Designing a nanobody against a Bacillaceae mRNA interferase

This site poses a mixed chemical problem: exposed hydrophobic side chains lie among charged groups and glycine-rich loops, and a binder must cover the former without leaving polar atoms stranded. The target is an mRNA interferase from Bacillaceae, and the binder is a nanobody. All structures here are computed, and each mutation's effect is inferred from a prediction of the interface, not measured.

Target sequence: MNVNKGDVYLADLGKGIESEQGGIRPVVIVSNHINNCYSPTVTIVPVTGQITEAKLPTHVELGFLINQERKSVVLVEQIKTISKKRLLQFITSLDSKLIDEIDDSISIQMQLVDF

Starting nanobody: EVQLVESGGGLVQAGGSLRLSCVASGISSFSVLSAWYRQPPGNERDWVATIFGDGTYYADSVKGRFTVSRDNAKNTLYLQMNSLEPEDTATYYCWDFEYEIWGQGTLVTVSS

Structure prediction before any mutation:
């Protein structure tokens, strides 16, 4: 299975604990092309349909890209590695602007930049 | 308050069939993405089937035997389970992406 950075997949994340994003949900592939070609795993950031009042600098808005009736948000702070076998269905590929926003948010999460 | 309530579980002999229902309350309809999971006794919760828009997707262990469907008029998600095996014994849960909630579960016991 070949996946690309910026692809959005439907994935089974299993049961989460408390605020951990679990269940079947969209995820964005954020791992580099070498990983995506050769590893049995990928690095992802989960998408949520529940927008809280508290907004972190690591949240990236997708608007209605996933669901035309409800807004969606990428929770970059919940970045994790999953098996490619958890990927169920390709949904779409994000444009370069959204990919750059997610990359910037990863840098914030890892404190690679000041914010 | 949004709630998901599963029903239709019970004791069934191997080779039999059951239809599970999941009724949503507190919302006008299920979201575009809903799923069934199951938790066998003493094991982790496993994915079973997903409905996403017009598409349906299944775990390999249930392909060809289980069918997921949705009735928007009744605000109900279904799981039709045919050719049941003892390995299908589990508590079955429904899941909804938009509300990120689980139901309370319905027990299915498949006896030989």
């Amino acid at each position: 299975m070949n996946v690309n950075k910026g692809d959005v997949y439907l994935a089974d994340l299993g049961k989460g604990i408390e605020s951990e994003q679990g269940g079947i949900r969209p995820v964005v592939i954020v791992s580099n092309h070498i990983n995506n070609c050769y590893s049995p795993t990928v690095t992802i950031v989960p998408v949520t349909g529940q927008i809280t009042e508290a907004k972190l600098p690591t949240h990236v808005e997708l608007g209605f890209l996933i669901n035309q009736e409800r807004k969606s948000v990428v929770l970059v702070e919940q970045i994790k590695t999953i098996s490619k076998k958890r990927l169920l269905q390709f949904i779409t590929s994000l444009d370069s602007k959204l990919i750059d926003e997610i990359d910037d948010s990863i840098s914030i999460q890892m404190q690679l930049v000041d914010f | 308050e949004v709630q998901l309530v599963e029903s239709g579980g019970g004791l069934v002999q191997a080779g039999g069939s059951l239809r599970l229902s999941c009724v949503a309350s507190g919302i006008s309809s299920f979201s575009v993405l809903s799923a069934w999971y199951r938790q066998p006794p003493g094991n982790e919760r496993d994915w079973v089937a997903t409905i996403f828009g017009d598409g349906t997707y299944y775990a390999d262990s249930v392909k060809g035997r289980f069918t997921v469907s949705r009735d928007n008029a009744k605000n109900t998600l279904y799981l039709q389970m045919n050719s049941l095996e003892p390995e299908d014994t589990a508590t079955y849960y429904c899941w909804d992406f938009e509300y990120e909630i689980w139901g309370q579960g319905t027990l299915v016991t498949v006896s030989s």

Numbering runs sequentially along each chain and follows no antibody scheme. Each round mutates the nanobody and compares the result with the parent, the best design so far.

1. What happens with E98->N and Y99->M in CDR3, where E98 forms a salt bridge with target R70 and hydrogen-bonds to target N67, and the Y99 backbone bonds to target Q50? The pair is predicted to diminish binding sharply, and the parent stays. The variant has no reliable placement on the target. Losing the charge opposite R70 may matter, but so may losing the aromatic ring.

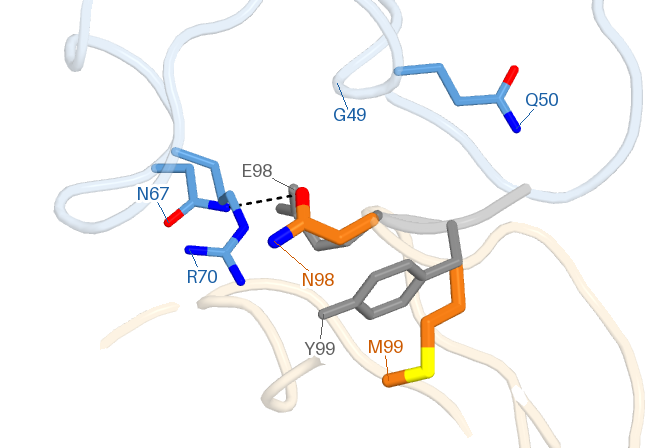
E98->N and Y99->M near target Q50, N67 and R70, with old side chains gray, new ones orange and target residues blue. Each close-up shows one of several predicted models, with close polar atoms joined by dashes; only those that persist from model to model count as bonds in the text.

2. How do G55->S and E98->D fare, given that G55 in CDR2 has no lasting contact and E98 engages target N67 and R70? They come out far ahead in the prediction and make the new parent. The nanobody shifts: S55 hydrogen-bonds to target Q89, while D98 only grazes the loop around target R70. Binder S28 and E44 gain polar contacts with target E69 and K15, respectively. The added hydroxyl, the shorter acid or both may favor this new seating.

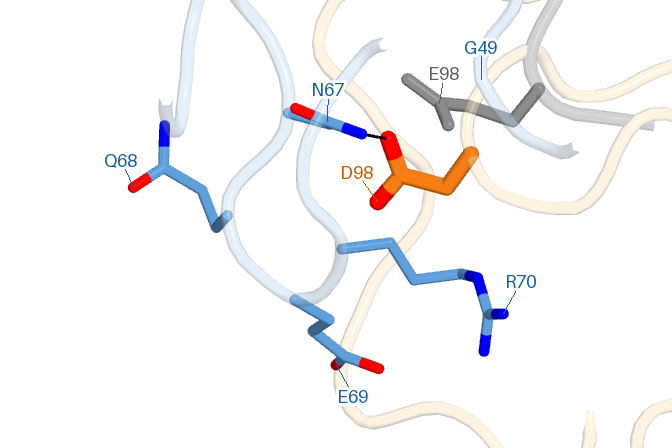
E98->D beside target N67, Q68, E69 and R70.

3. What follows from I27->L and E100->D? In CDR1, I27 brushes target E69; in CDR3, E100 pairs with target R25, hydrogen-bonds to target T48 and the G49 backbone, and rests against target Q50. The variant falls far behind in the prediction and is dropped. L27 makes no consistent contact, and D100 retains only the bond to T48. The shorter acid probably cannot span the same partners, though L27 may share the blame.

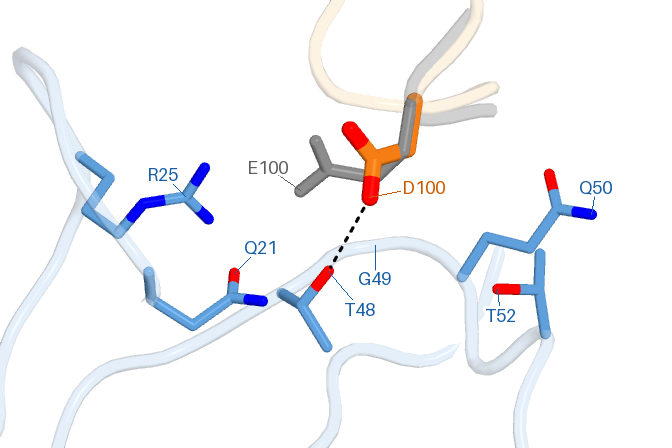
E100->D with target R25, T48, G49 and Q50.

4. What about arginines at those positions, I27->R near target E69 and E100->R in place of the partner of target R25? Predicted binding drops steeply, so the parent is kept. No dependable complex emerges. A positive charge facing R25 is a plausible cause, although R27 is not tested alone.

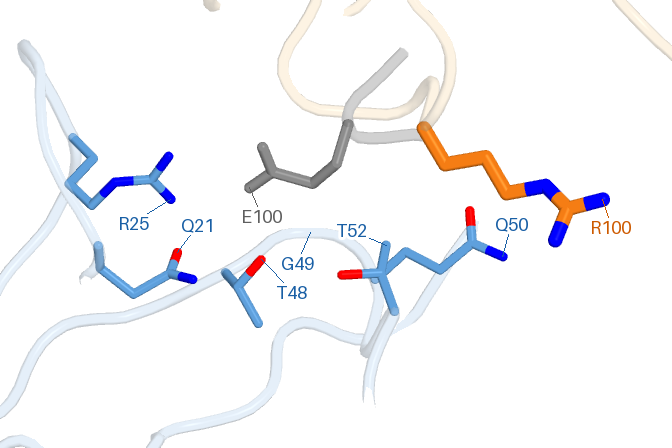
E100->R near target R25, T48 and Q50, with the variant laid onto the earlier design's pose.

5. What do S28->D and Y57->E do? S28 in CDR1 hydrogen-bonds to target E69, while Y57 in CDR2 lies against target L10, I24 and L88 and bonds to target Q89. The prediction is essentially unchanged, and the parent stays. D28 loses its contact, and E57 only skims L88 and Q89. Binder L33 and A35 now meet I24, and binder Y37 bonds to target D12, which may offset the losses.

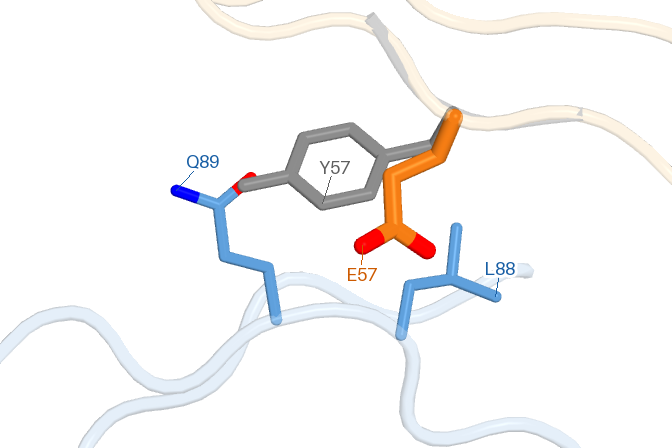
Y57->E near target L88 and Q89, with the old binder laid onto the new pose.

6. How does the design respond to V32->N in CDR1 and T50->Y in CDR2, where V32 touches target I66 and T50 touches target I24? This pair is predicted to boost binding and is carried forward. N32 merely brushes target N67, but Y50 covers target L10, I24 and L88 and hydrogen-bonds to target Q89. Tyrosine suits a hydrophobic patch with a polar edge, so it is the likelier contributor, though the mutations are not separated.

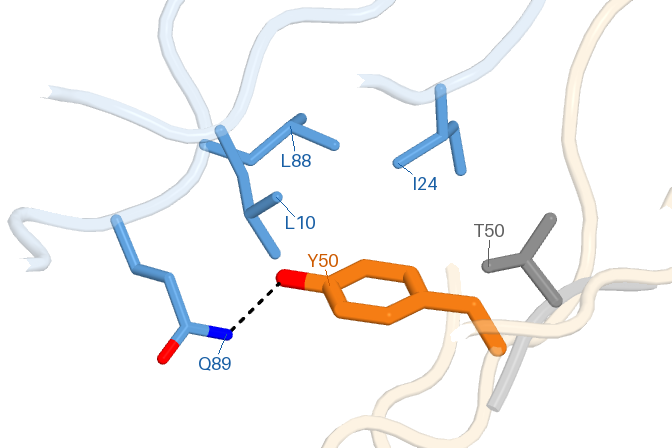
T50->Y with target L10, I24, L88 and Q89.

7. What is the effect of L33->V and E100->N, when L33 in CDR1 rests on target L10 and I24, and E100 engages target R25, T48, G49 and Q50? The variant comes out about level in the prediction, so the parent is retained. V33 keeps both hydrophobic partners. N100 hydrogen-bonds to R25 and to the backbone of target E20 and G22, while binder S29 gains bonds to target R70. These alternatives apparently make up for the missing salt bridge.

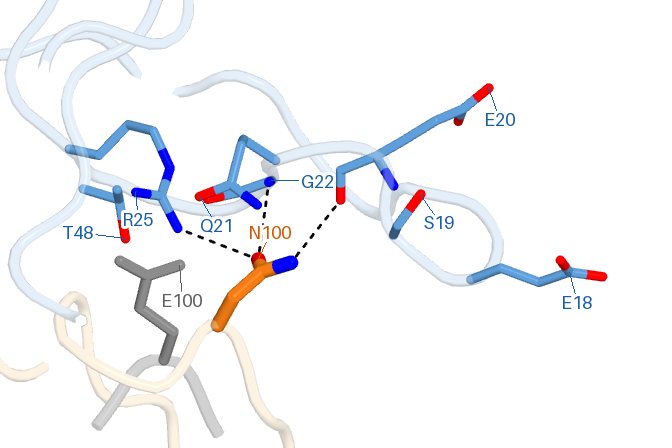
E100->N with target E20, Q21, G22 and R25.

8. Where do Y57->L and E100->Q lead, with Y57 now lying against target Q89 and E100 paired with target R25? They are predicted to diminish binding greatly and are discarded. The modelled placement becomes uncertain. Charge loss alone is an incomplete explanation, since N100 is tolerated in round 7. Glutamine may fit the alternative bonds poorly, or L57 may be responsible.

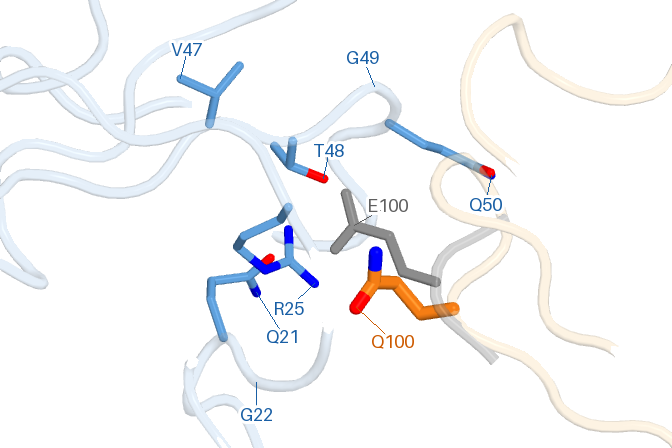
E100->Q near target R25, T48, G49 and Q50.

9. How do two CDR3 leucines perform, F97->L and E100->L? F97 lies across target R25, P26, V47 and T48, beside the polar contacts of E100. The prediction puts the variant far behind, and the parent stands. L97 reaches only R25 and P26, while L100 makes just glancing contacts. Less coverage at 97 and a side chain unable to hydrogen-bond at 100 probably both cost something.

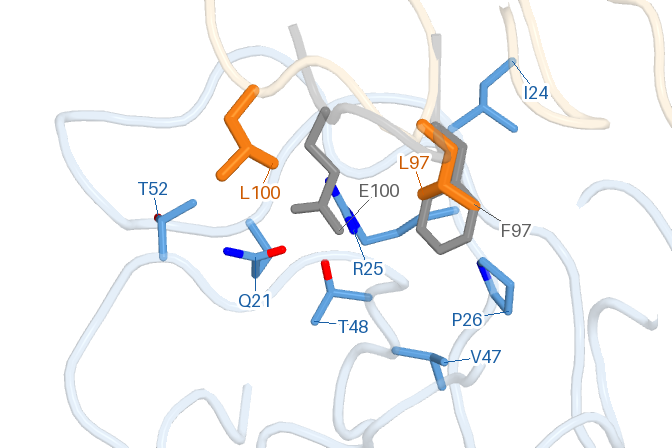
F97->L and E100->L with target R25, P26, V47 and T48.

10. What comes of A35->D and Y50->F? A35 in CDR1 grazes target I24, and Y50 covers target L10, I24 and L88 while bonding to target Q89. A large loss of binding is predicted, leaving the parent in place. The variant finds no convincing pose. Aspartate would put a charge beside the hydrophobic I24, and phenylalanine lacks the hydroxyl for Q89; either could account for it.

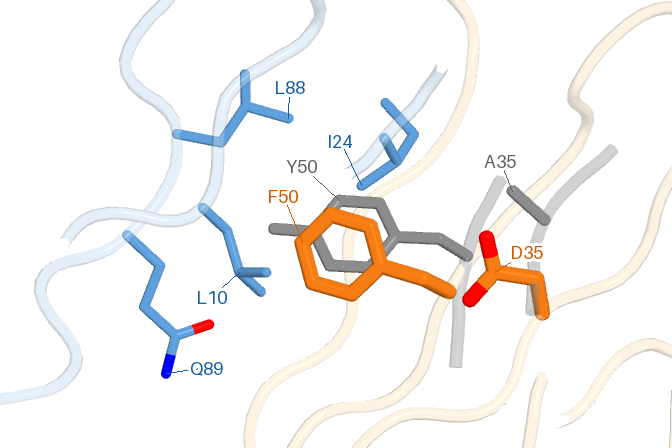
Y50->F and A35->D near target L10, I24, L88 and Q89.

11. And Y50->R with D98->G, replacing the ring on the target's hydrophobic patch and the acid that now rests against target R70? This design trails the parent by a wide margin in the prediction and is set aside. Its position on the target is unresolved. Arginine likely makes a poor cover for leucine and isoleucine, and glycine may loosen CDR3.

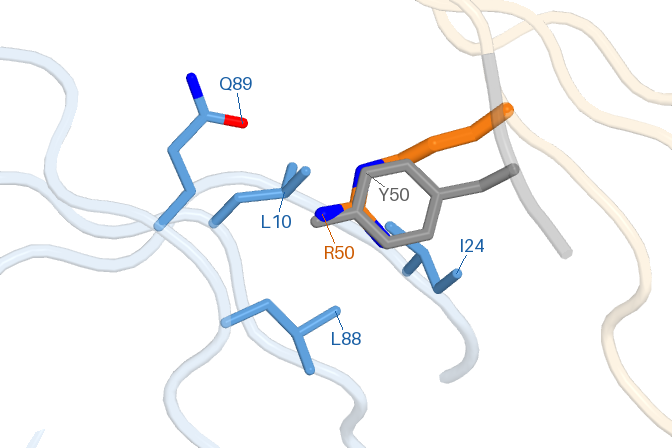
Y50->R near target L10, I24, L88 and Q89.

12. What results from Y50->M and F97->H, which alter the ring over target L10, I24 and L88 and the ring over target P26 and V47? Together they are predicted to diminish binding severely, and neither is kept. There is no trustworthy pose to inspect. Methionine offers no hydroxyl for target Q89, and histidine is smaller and more polar than phenylalanine, so both patches may suffer.

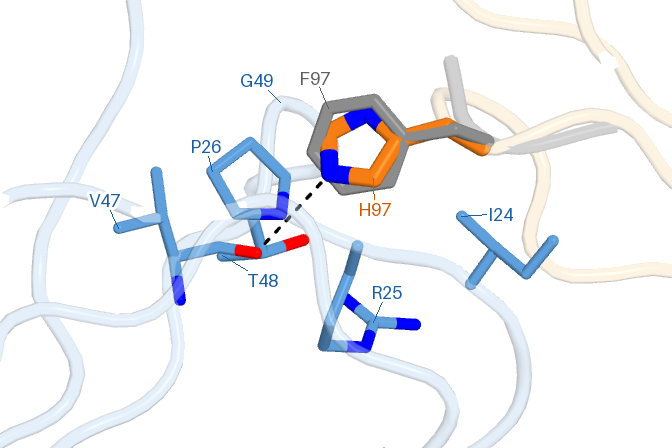
F97->H near target R25, P26, V47 and T48.

13. How do L33->Y and D98->T compare with the parent, in which L33 contacts target L10 and I24 and D98 contacts target R70? They come out far behind in the prediction and are rejected. Y33 leaves the hydrophobic patch and only brushes target N67, while T98 skims N67 and R70. A ring may be too bulky for a spot that accommodates leucine or valine, and threonine gives up the charge near R70.

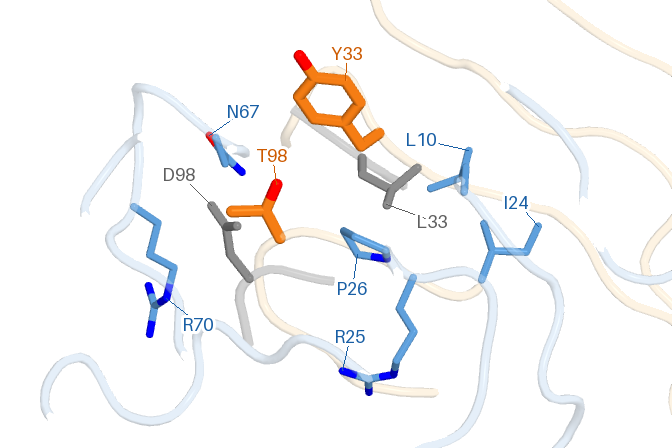
L33->Y and D98->T with target L10, I24, N67 and R70.

14. What changes with Y50->W and Y99->R, where Y50 covers the hydrophobic patch and bonds to target Q89, and the Y99 backbone bonds to target Q50? Modelled binding weakens greatly, so the parent remains. W50 still covers target L10, I24 and L88 but loses the hydrogen bond to Q89. R99 loses the backbone bond and sits near target R70, where repulsion between like charges probably adds to the cost.

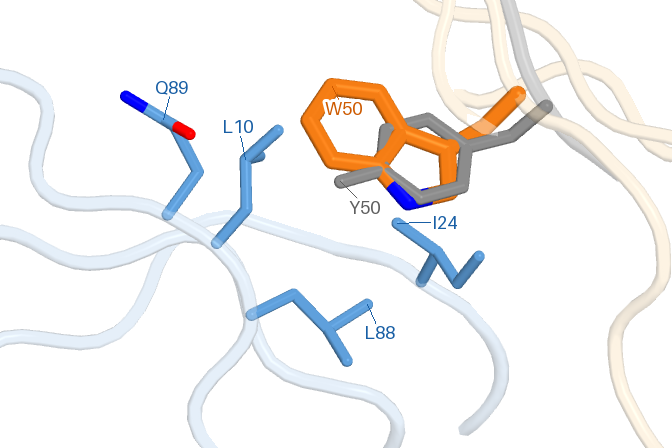
Y50->W with target L10, I24, L88 and Q89.

15. What if Y50->T and D98->E restore two starting residues, replacing the tyrosine on target L10, I24 and L88 and the aspartate against target R70? The reversal lands far behind in the prediction and is not adopted. No well-defined complex results. This suggests that Y50, D98 or both support the earlier gains, since N32 and S55 are still present.

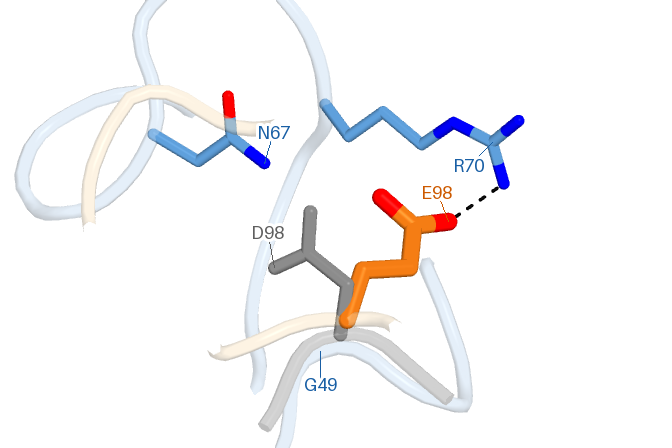
D98->E near target G49, N67 and R70.

16. What happens with S34->M and Y57->D, when S34 in CDR1 has no regular target contact and Y57 lies against target Q89? The variant comes out ahead in the prediction and becomes the parent. Neither new residue holds a contact with the target, although binder S55 regains its hydrogen bond to Q89. Removing the ring may make room for that bond, but the contacts do not clearly explain the gain.

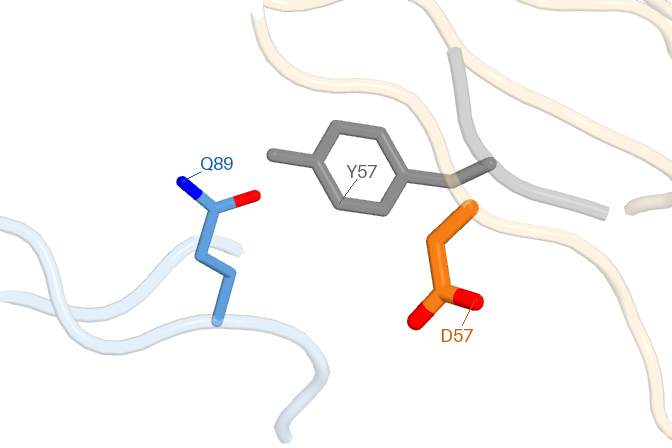
Y57->D near target Q89.

The best design overall carries V32->N, S34->M, T50->Y, G55->S, Y57->D and E98->D. It comes out far ahead of the start in the prediction, with a confidently modelled interface.

Final nanobody: EVQLVESGGGLVQAGGSLRLSCVASGISSFSNLMAWYRQPPGNERDWVAYIFGDSTDYADSVKGRFTVSRDNAKNTLYLQMNSLEPEDTATYYCWDFDYEIWGQGTLVTVSS

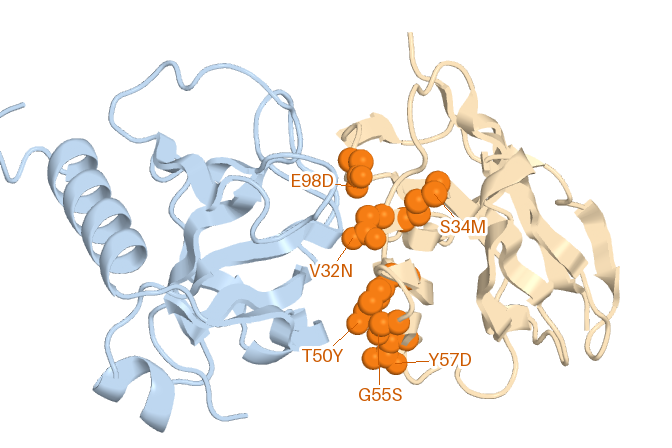
The final complex, with the target pale blue, the binder pale orange and side chains that differ from the start as orange spheres.

What does this target want from a binder? The predictions favor hydrophobic cover over target L10, I24 and L88: an aliphatic residue at binder position 33 and tyrosine at 50, whose hydroxyl can reach target Q89 alongside binder S55. Binder Y37, W47, F52 and W95 complete this face, with Y37 also bonding to target D12, though none of them is varied. Position 57 can do without its ring.

In CDR3, the predictions favor phenylalanine at 97 over target P26 and V47, aspartate at 98 to pair with target R70, and tyrosine at 99 beside that same arginine. At 100, glutamate pairs with target R25 and bonds around target T48 to Q50, although asparagine with different bonds does about as well.

The predictions disfavor positive charges near target R25 or R70, an acid beside target I24, a bulky ring at binder 33, and replacing binder Y50 or F97. Because mutations always come in pairs, each of these preferences remains an inference.